# Edits to a minibinder against chemotaxis protein CheA

Target, chemotaxis protein CheA: MRFSEWEKDIFREASNIAISHGITSLSQMLGEPIEMEVPEVYMIKRAEFLKTLAENGISKSFVVMFNITEGLNGLAILQFPQKSATALAAVLMGMDPSQIEELDEMGKSAIMEVGNILISVYTDILSTLIGESVSLTPPIPASTLYDVEKELASGDLKDIENVVMFKNKFKKTELGIESYFYLVPTQASLEKIISRLEKEVKEG

Starting minibinder: MSKEAKEFFSEAFRRLLKVLKKHGQPTEENYRFAFRLALALAALAYGMTKEEKKELAKLMREVLLKEIEKLKQ

Computed backbone of the complex, before any changes:
Amino acid sequence: MRFSEWEKDIFREASNIAISHGITSLSQMLGEPIEMEVPEVYMIKRAEFLKTLAENGISKSFVVMFNITEGLNGLAILQFPQKSATALAAVLMGMDPSQIEELDEMGKSAIMEVGNILISVYTDILSTLIGESVSLTPPIPASTLYDVEKELASGDLKDIENVVMFKNKFKKTELGIESYFYLVPTQASLEKIISRLEKEVKEG
Amino acid sequence: MSKEAKEFFSEAFRRLLKVLKKHGQPTEENYRFAFRLALALAALAYGMTKEEKKELAKLMREVLLKEIEKLKQ
Repeated sequence: MRFSEWEKDIFREASNIAISHGITSLSQMLGEPIEMEVPEVYMIKRAEFLKTLAENGISKSFVVMFNITEGLNGLAILQFPQKSATALAAVLMGMDPSQIEELDEMGKSAIMEVGNILISVYTDILSTLIGESVSLTPPIPASTLYDVEKELASGDLKDIENVVMFKNKFKKTELGIESYFYLVPTQASLEKIISRLEKEVKEG
Repeated sequence: MSKEAKEFFSEAFRRLLKVLKKHGQPTEENYRFAFRLALALAALAYGMTKEEKKELAKLMREVLLKEIEKLKQ
């Protein structure tokens, strides 16, 4: 089961439109422009997802998980790799990135504000696609790969094969800030997304 | 309904249609899908209520119908 090329392009363009608008609001708060590169969307296998998550870093980076509780079932994960997390925190707090060795609670809260913009964008796109509200639990921090694997082992997630990965890159002057959003739907939820998308195209 | 929200919707709709046209000849269903998605994005961007979203949909309906009419020619 895979997204078609036009479905991937729709996700990319919708994400770009919405995230660019949300980043404009953030830029106004900061008093400086933030540029966003075109978002990338991938369908990847479970093994590749775990490898990517680990390679981007979990300890000393910003990783939070959410259970999806309405409309769809599954896990959502927001990740800012360590270098991106410290750079973003520095920008949000008006500091030089070299002044931040590890994220404190203020830095984590600042990053989560940007994270909430991204999360709202993706959940609203999903809600539109399935025609139902999508809700997430409060964030569950992850400090190790085991934390993520433990969530994947529970309930209906143990047999998932496919993960949707959204990669975003933000630029402020010379700072590159990357974020990753992983949608880990149950098989039933993935089928629902694909079925609703195909139905929308046919029926209009 | 703000001028900015209407302009955002119109640009979003145009961009989504451009993506669809890249992948072949769009159908009427494709135009309606792009319209609904553009409405959702505008509602998100401007924090619209259900009533405001419905009002925008009504206001912009003629844009959709004109684009669909072009398909029938």

All structures and outcomes here are computed rather than measured, with each effect drawn from a comparison of predicted interfaces.

1. Computed against the starting design, L44N is about flat for binding. L44, on the binder's second helix, lies against target S120, V121 and D124, whereas asparagine keeps only D124. The wider reach of leucine seems to add little here. The starting design remains the running best.

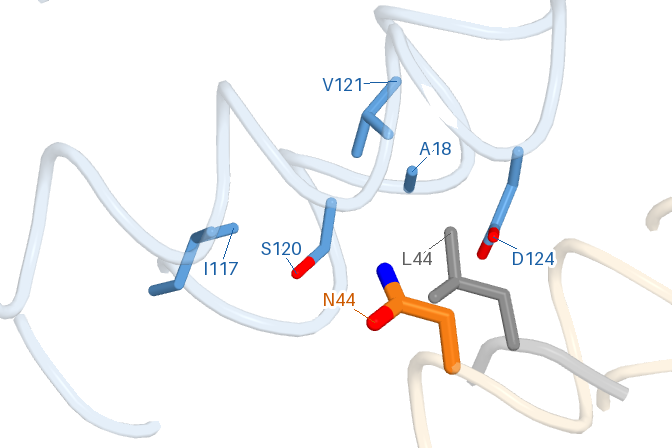
L44N beside target S120, V121 and D124, with the old side chain gray, the new one orange and target residues blue. The close-ups each come from a single predicted structure, whose polar contacts are dashed; the text goes by what most predictions agree on, which may be fewer bonds.

2. R36V sharply reduces predicted target engagement. R36, also on the second helix, forms a salt bridge with target E200, which a short, uncharged valine cannot make. That loss is a plausible cause, but the variant cannot be placed reliably on the target, so its contacts are unknown. Arginine stays.

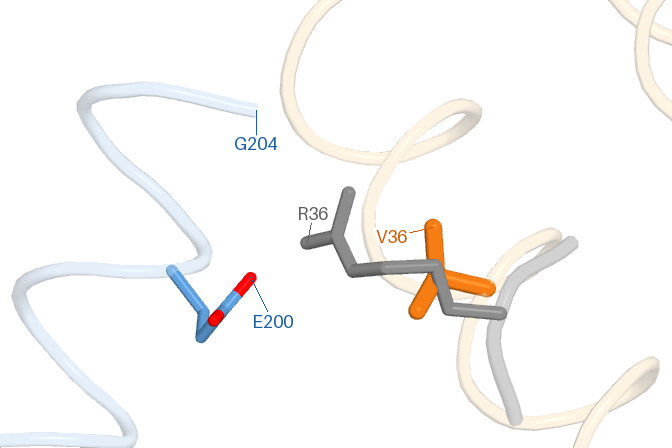
R36V laid onto the earlier design's pose, near target E200 and G204.

3. The A40S mutant is predicted to bind more avidly than the running best. Alanine on the second helix rests against target T128, and serine keeps that contact while adding a hydrogen bond to it. The gain probably comes from giving the threonine a polar partner with little extra bulk. The edit is carried forward.

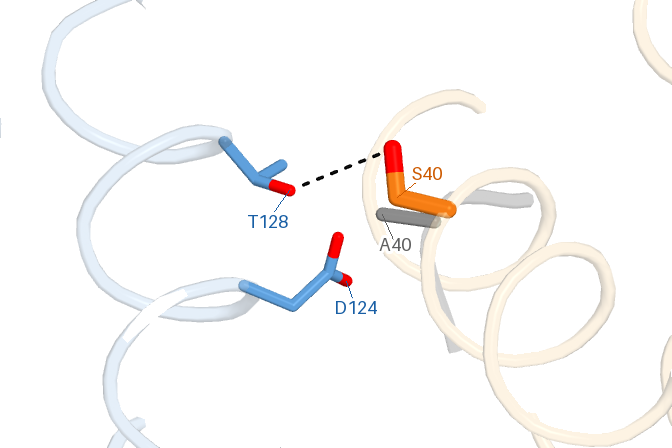
A40S with target D124 and T128.

4. Together, K22V, S40D and L44Y are computed to be negative for binding. V22, on the first helix, gives up a salt bridge to target D9. D40 loses the hydrogen bond to target T128, and Y44 only grazes target A18, V121 and D124. Binder N30 also loses a hydrogen bond to the backbone of target E200. No single edit can be blamed, and none is kept.

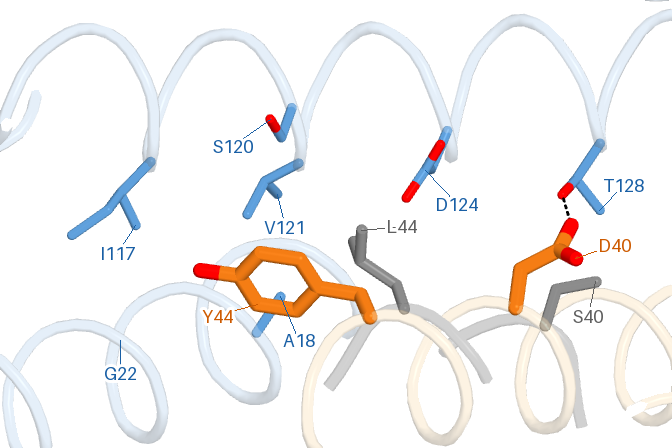
L44Y and S40D with target A18, V121, D124 and T128.

5. With A45Y, modelled engagement falls far below the running best. A45, on the second helix, sits against target H21 and makes a backbone hydrogen bond to it. Tyrosine still touches H21 and bonds to the backbone of target A18, but binder L41 loses target A14, binder L44 loses target S120, and binder N30 loses its bond to target E200. The large ring may disturb the seating of the helix. Alanine stays.

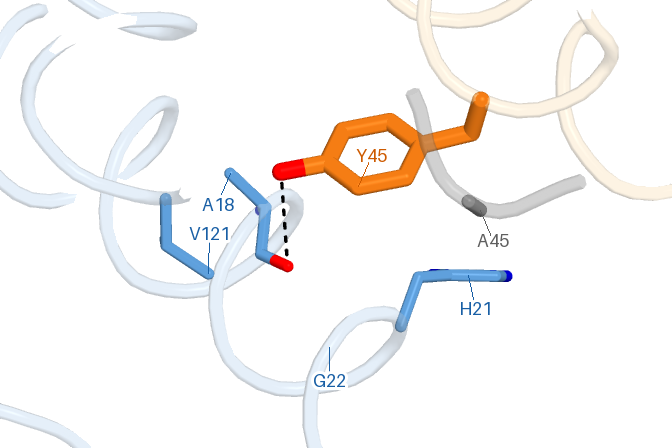
A45Y with target A18 and H21.

6. The E29V mutant is expected to bind more tightly than the running best. E29, early in the second helix, touches target E203 and G204, while valine touches only G204. Binder F33 gains target V201, and binder R36 comes near the like-charged target R196. Removing a negative charge beside the acidic E203 may explain the benefit. V29 joins S40 in the running best.

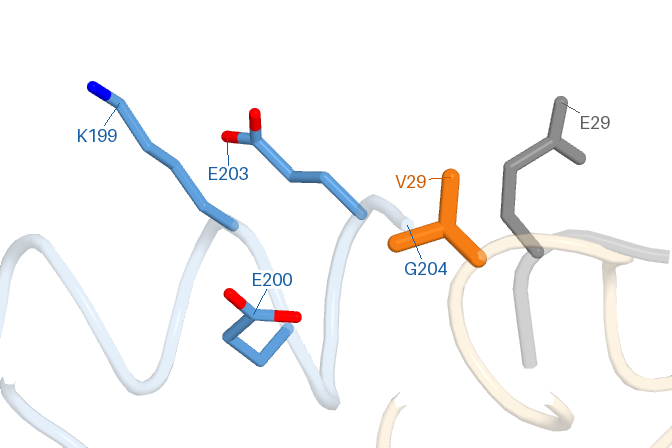
E29V with target E200, E203 and G204.

7. The computed outcome of L20I, K22R and R36Y is strongly negative for binding. On the first helix, I20 only brushes target W6 and I10, where leucine packs, while R22 preserves the salt bridge to target D9. Y36 forfeits both the salt bridge to target E200 and a hydrogen bond to the backbone of target T128. Binder N30 loses its bonds to the target backbone too. Step 2 makes the loss of R36 a likely contributor, though this step does not isolate it. All three edits are dropped.

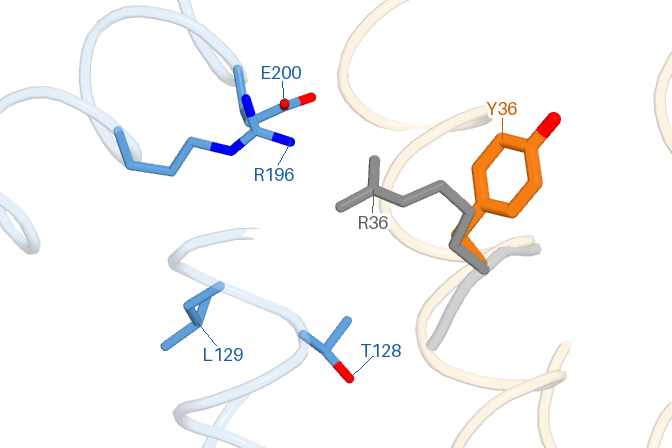
R36Y with target T128, R196 and E200.

8. N30E greatly lowers predicted engagement. N30, on the second helix, hydrogen-bonds to the backbone of target E200 and V201, whereas glutamate finds no lasting contact. A carboxylate cannot donate hydrogen bonds as an amide does, and this acidic stretch of the target may also repel it. Asparagine stays.

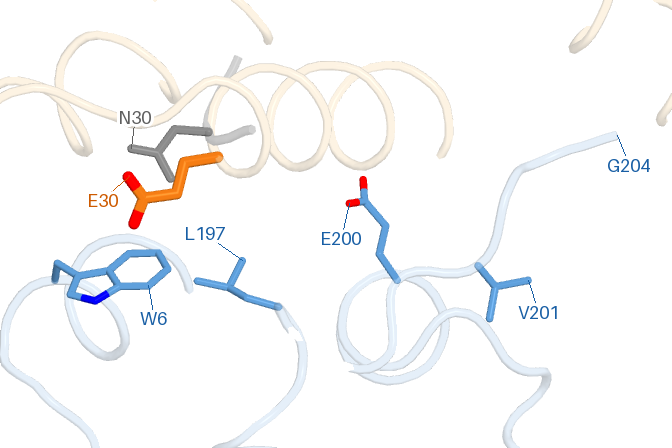
N30E with target E200 and V201.

9. The S40Y mutant is predicted to bind far less avidly than the running best. Tyrosine leans on target T128 without serine's hydrogen bond. Binder L37 loses target I125, and binder N30 and F33 lose target V201, although some contacts appear elsewhere. The site seems too tight for a ring, and serine is retained.

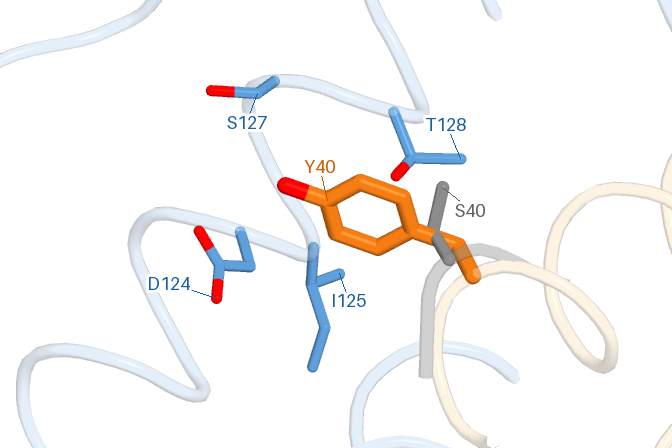
S40Y with target D124, I125 and T128.

10. In combination, A12I, T27Q and F33Y are computed to be very unfavorable for binding. In the running best, first-helix A12 touches target I17, loop residue T27 touches target G204, and second-helix F33 lies against target L129, E200 and V201. Each edit adds bulk, but the variant has no dependable pose, so contacts cannot explain the result. None is kept.

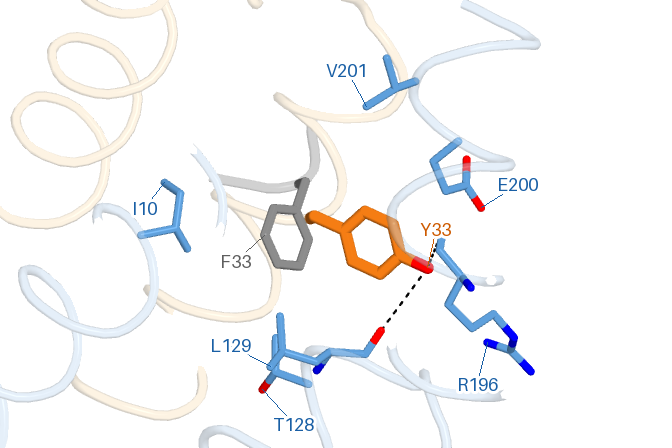
F33Y with target L129, E200 and V201.

11. F33V leaves predicted engagement comparable to the running best. The binder shifts, and position 33 exchanges target L129, E200 and V201 for L197 and K199. Binder R32 gains target E200 and binder R36 bonds to the backbone of target L129, while binder K22 loses its salt bridge to target D9. Gains and losses appear to cancel, and the running best is unchanged.

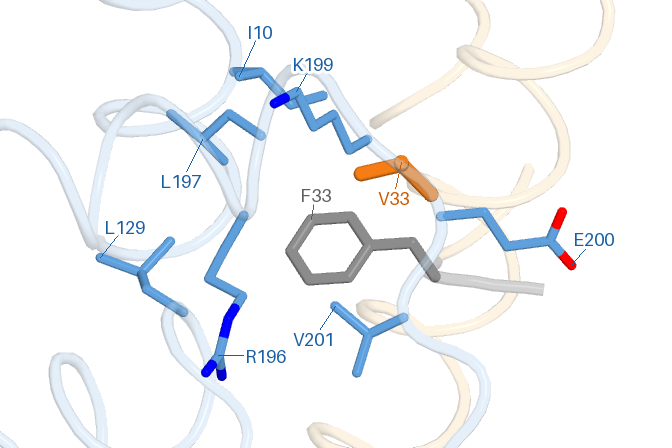
F33V with target L129, L197, K199 and V201.

12. The N30M mutant is expected to bind much more weakly than the running best. Methionine reaches target W6 but abandons the hydrogen bonds to the backbone of target E200 and V201. Since a neutral replacement fares badly, as the acidic one does, those bonds probably matter in this pose. The edit is discarded.

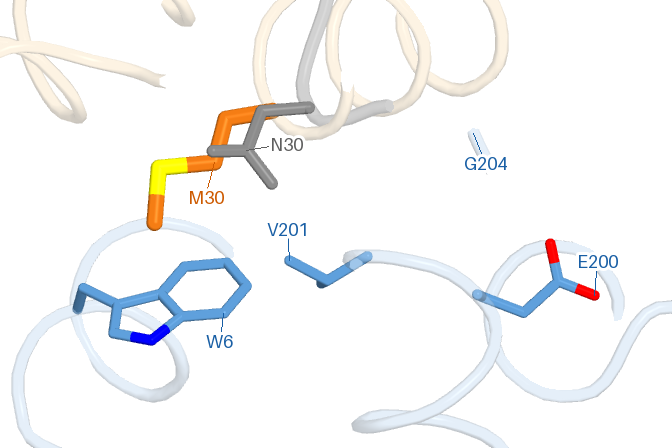
N30M with target W6, E200 and V201.

13. Computed against the running best, S10N, F33V and L44N together are positive for binding. Position 10, on the first helix, has no persistent target contact before or after. The pose shifts, V33 meets target L197, and N44 hydrogen-bonds to target T128 and the backbone of target D124. Binder L16, V29 and R32 gain target I10, K199 and E200 respectively, while binder K22 loses its salt bridge and binder N30 its bond to target E200. F33V and L44N are each about neutral in earlier steps, so the shift may be what lets asparagine find partners, though a role for S10N cannot be excluded. All three are carried forward.

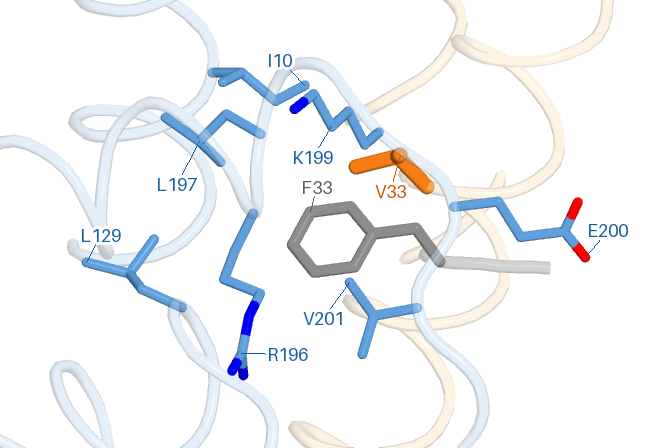
F33V with target L129, L197, K199 and E200.

14. V33W steeply reduces modelled engagement. Tryptophan leaves target L197 for I10, L129 and E200, and the pose shifts again. The salt bridges of binder K22 and R36 return, but binder L16, V29 and R32 lose their new contacts. The indole seems to undo the arrangement that valine allows. Valine stays.

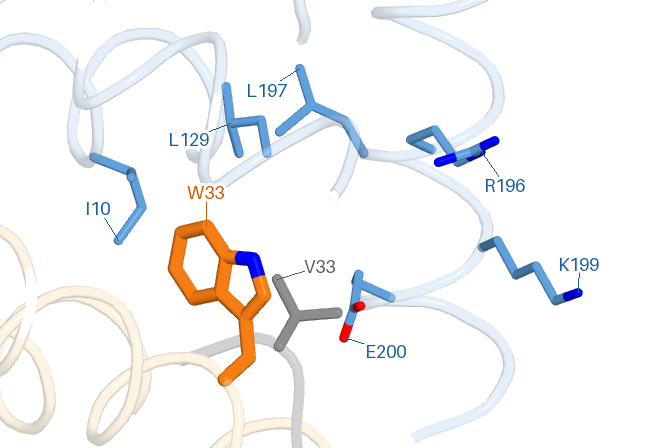
V33W with target I10, L129, L197 and E200.

15. The mutant carrying V33L, S40L and A45G is predicted to bind far less avidly than the running best. L33 touches target W6 instead of L197, and L40 remains against target T128. G45 keeps the backbone hydrogen bond to target H21 but loses alanine's packing. K53, on the binder's third helix, also loses a salt bridge to target E203. The effects cannot be separated, and no edit is kept.

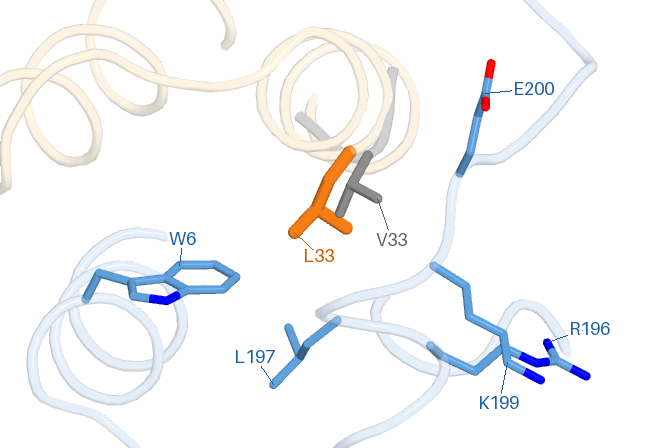
V33L with target W6 and L197.

16. H23G is computed to be strongly negative for binding. H23, on the first helix, lies against target E5 and W6 and hydrogen-bonds to target D9. Glycine has no side chain to do either and may loosen the helix, though the variant's placement is too uncertain to confirm this. Histidine stays.

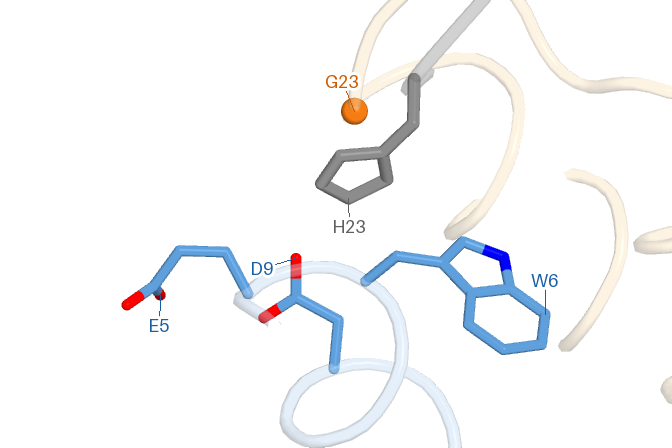
H23G with target E5, W6 and D9.

The overall best design comes from step 13. It carries S10N, E29V, F33V, A40S and L44N, has a confidently modelled interface, and is predicted to bind far better than the start.

Final sequence: MSKEAKEFFNEAFRRLLKVLKKHGQPTEVNYRVAFRLALSLAANAYGMTKEEKKELAKLMREVLLKEIEKLKQ

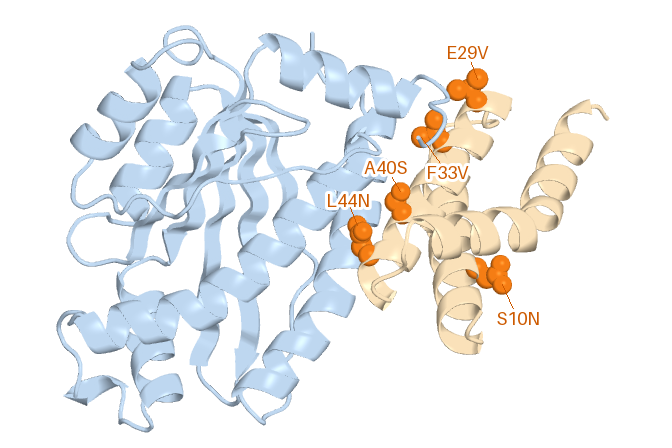
The final complex, with the target pale blue, the binder pale orange and side chains that differ from the start as orange spheres.

The predictions favor a binder that covers target W6, I10, A14 and I17 with nonpolar side chains, here F8, A12, L16, V19, L20 and L41, although none of these is tested alone. Polar contacts flank this patch: binder R15 pairs with target E13, and binder H23 bonds to target D9. Arginine is favored at binder position 36, where it can pair with target E200 or, in the final pose, bond to the backbone of target T128, L129 and R196.

Along the binder's second helix, the predictions favor valine over glutamate at 29, a small serine at 40 facing target T128, and alanine at 45 against target H21. Valine at 33 and asparagine at 44 are favored only in a combination that also includes N10. Asparagine is preferred at 30, at least in the earlier pose. The edits to avoid are tyrosine at 40 or 45, tryptophan at 33, and replacements that strip binder H23, N30 or R36 of their polar contacts.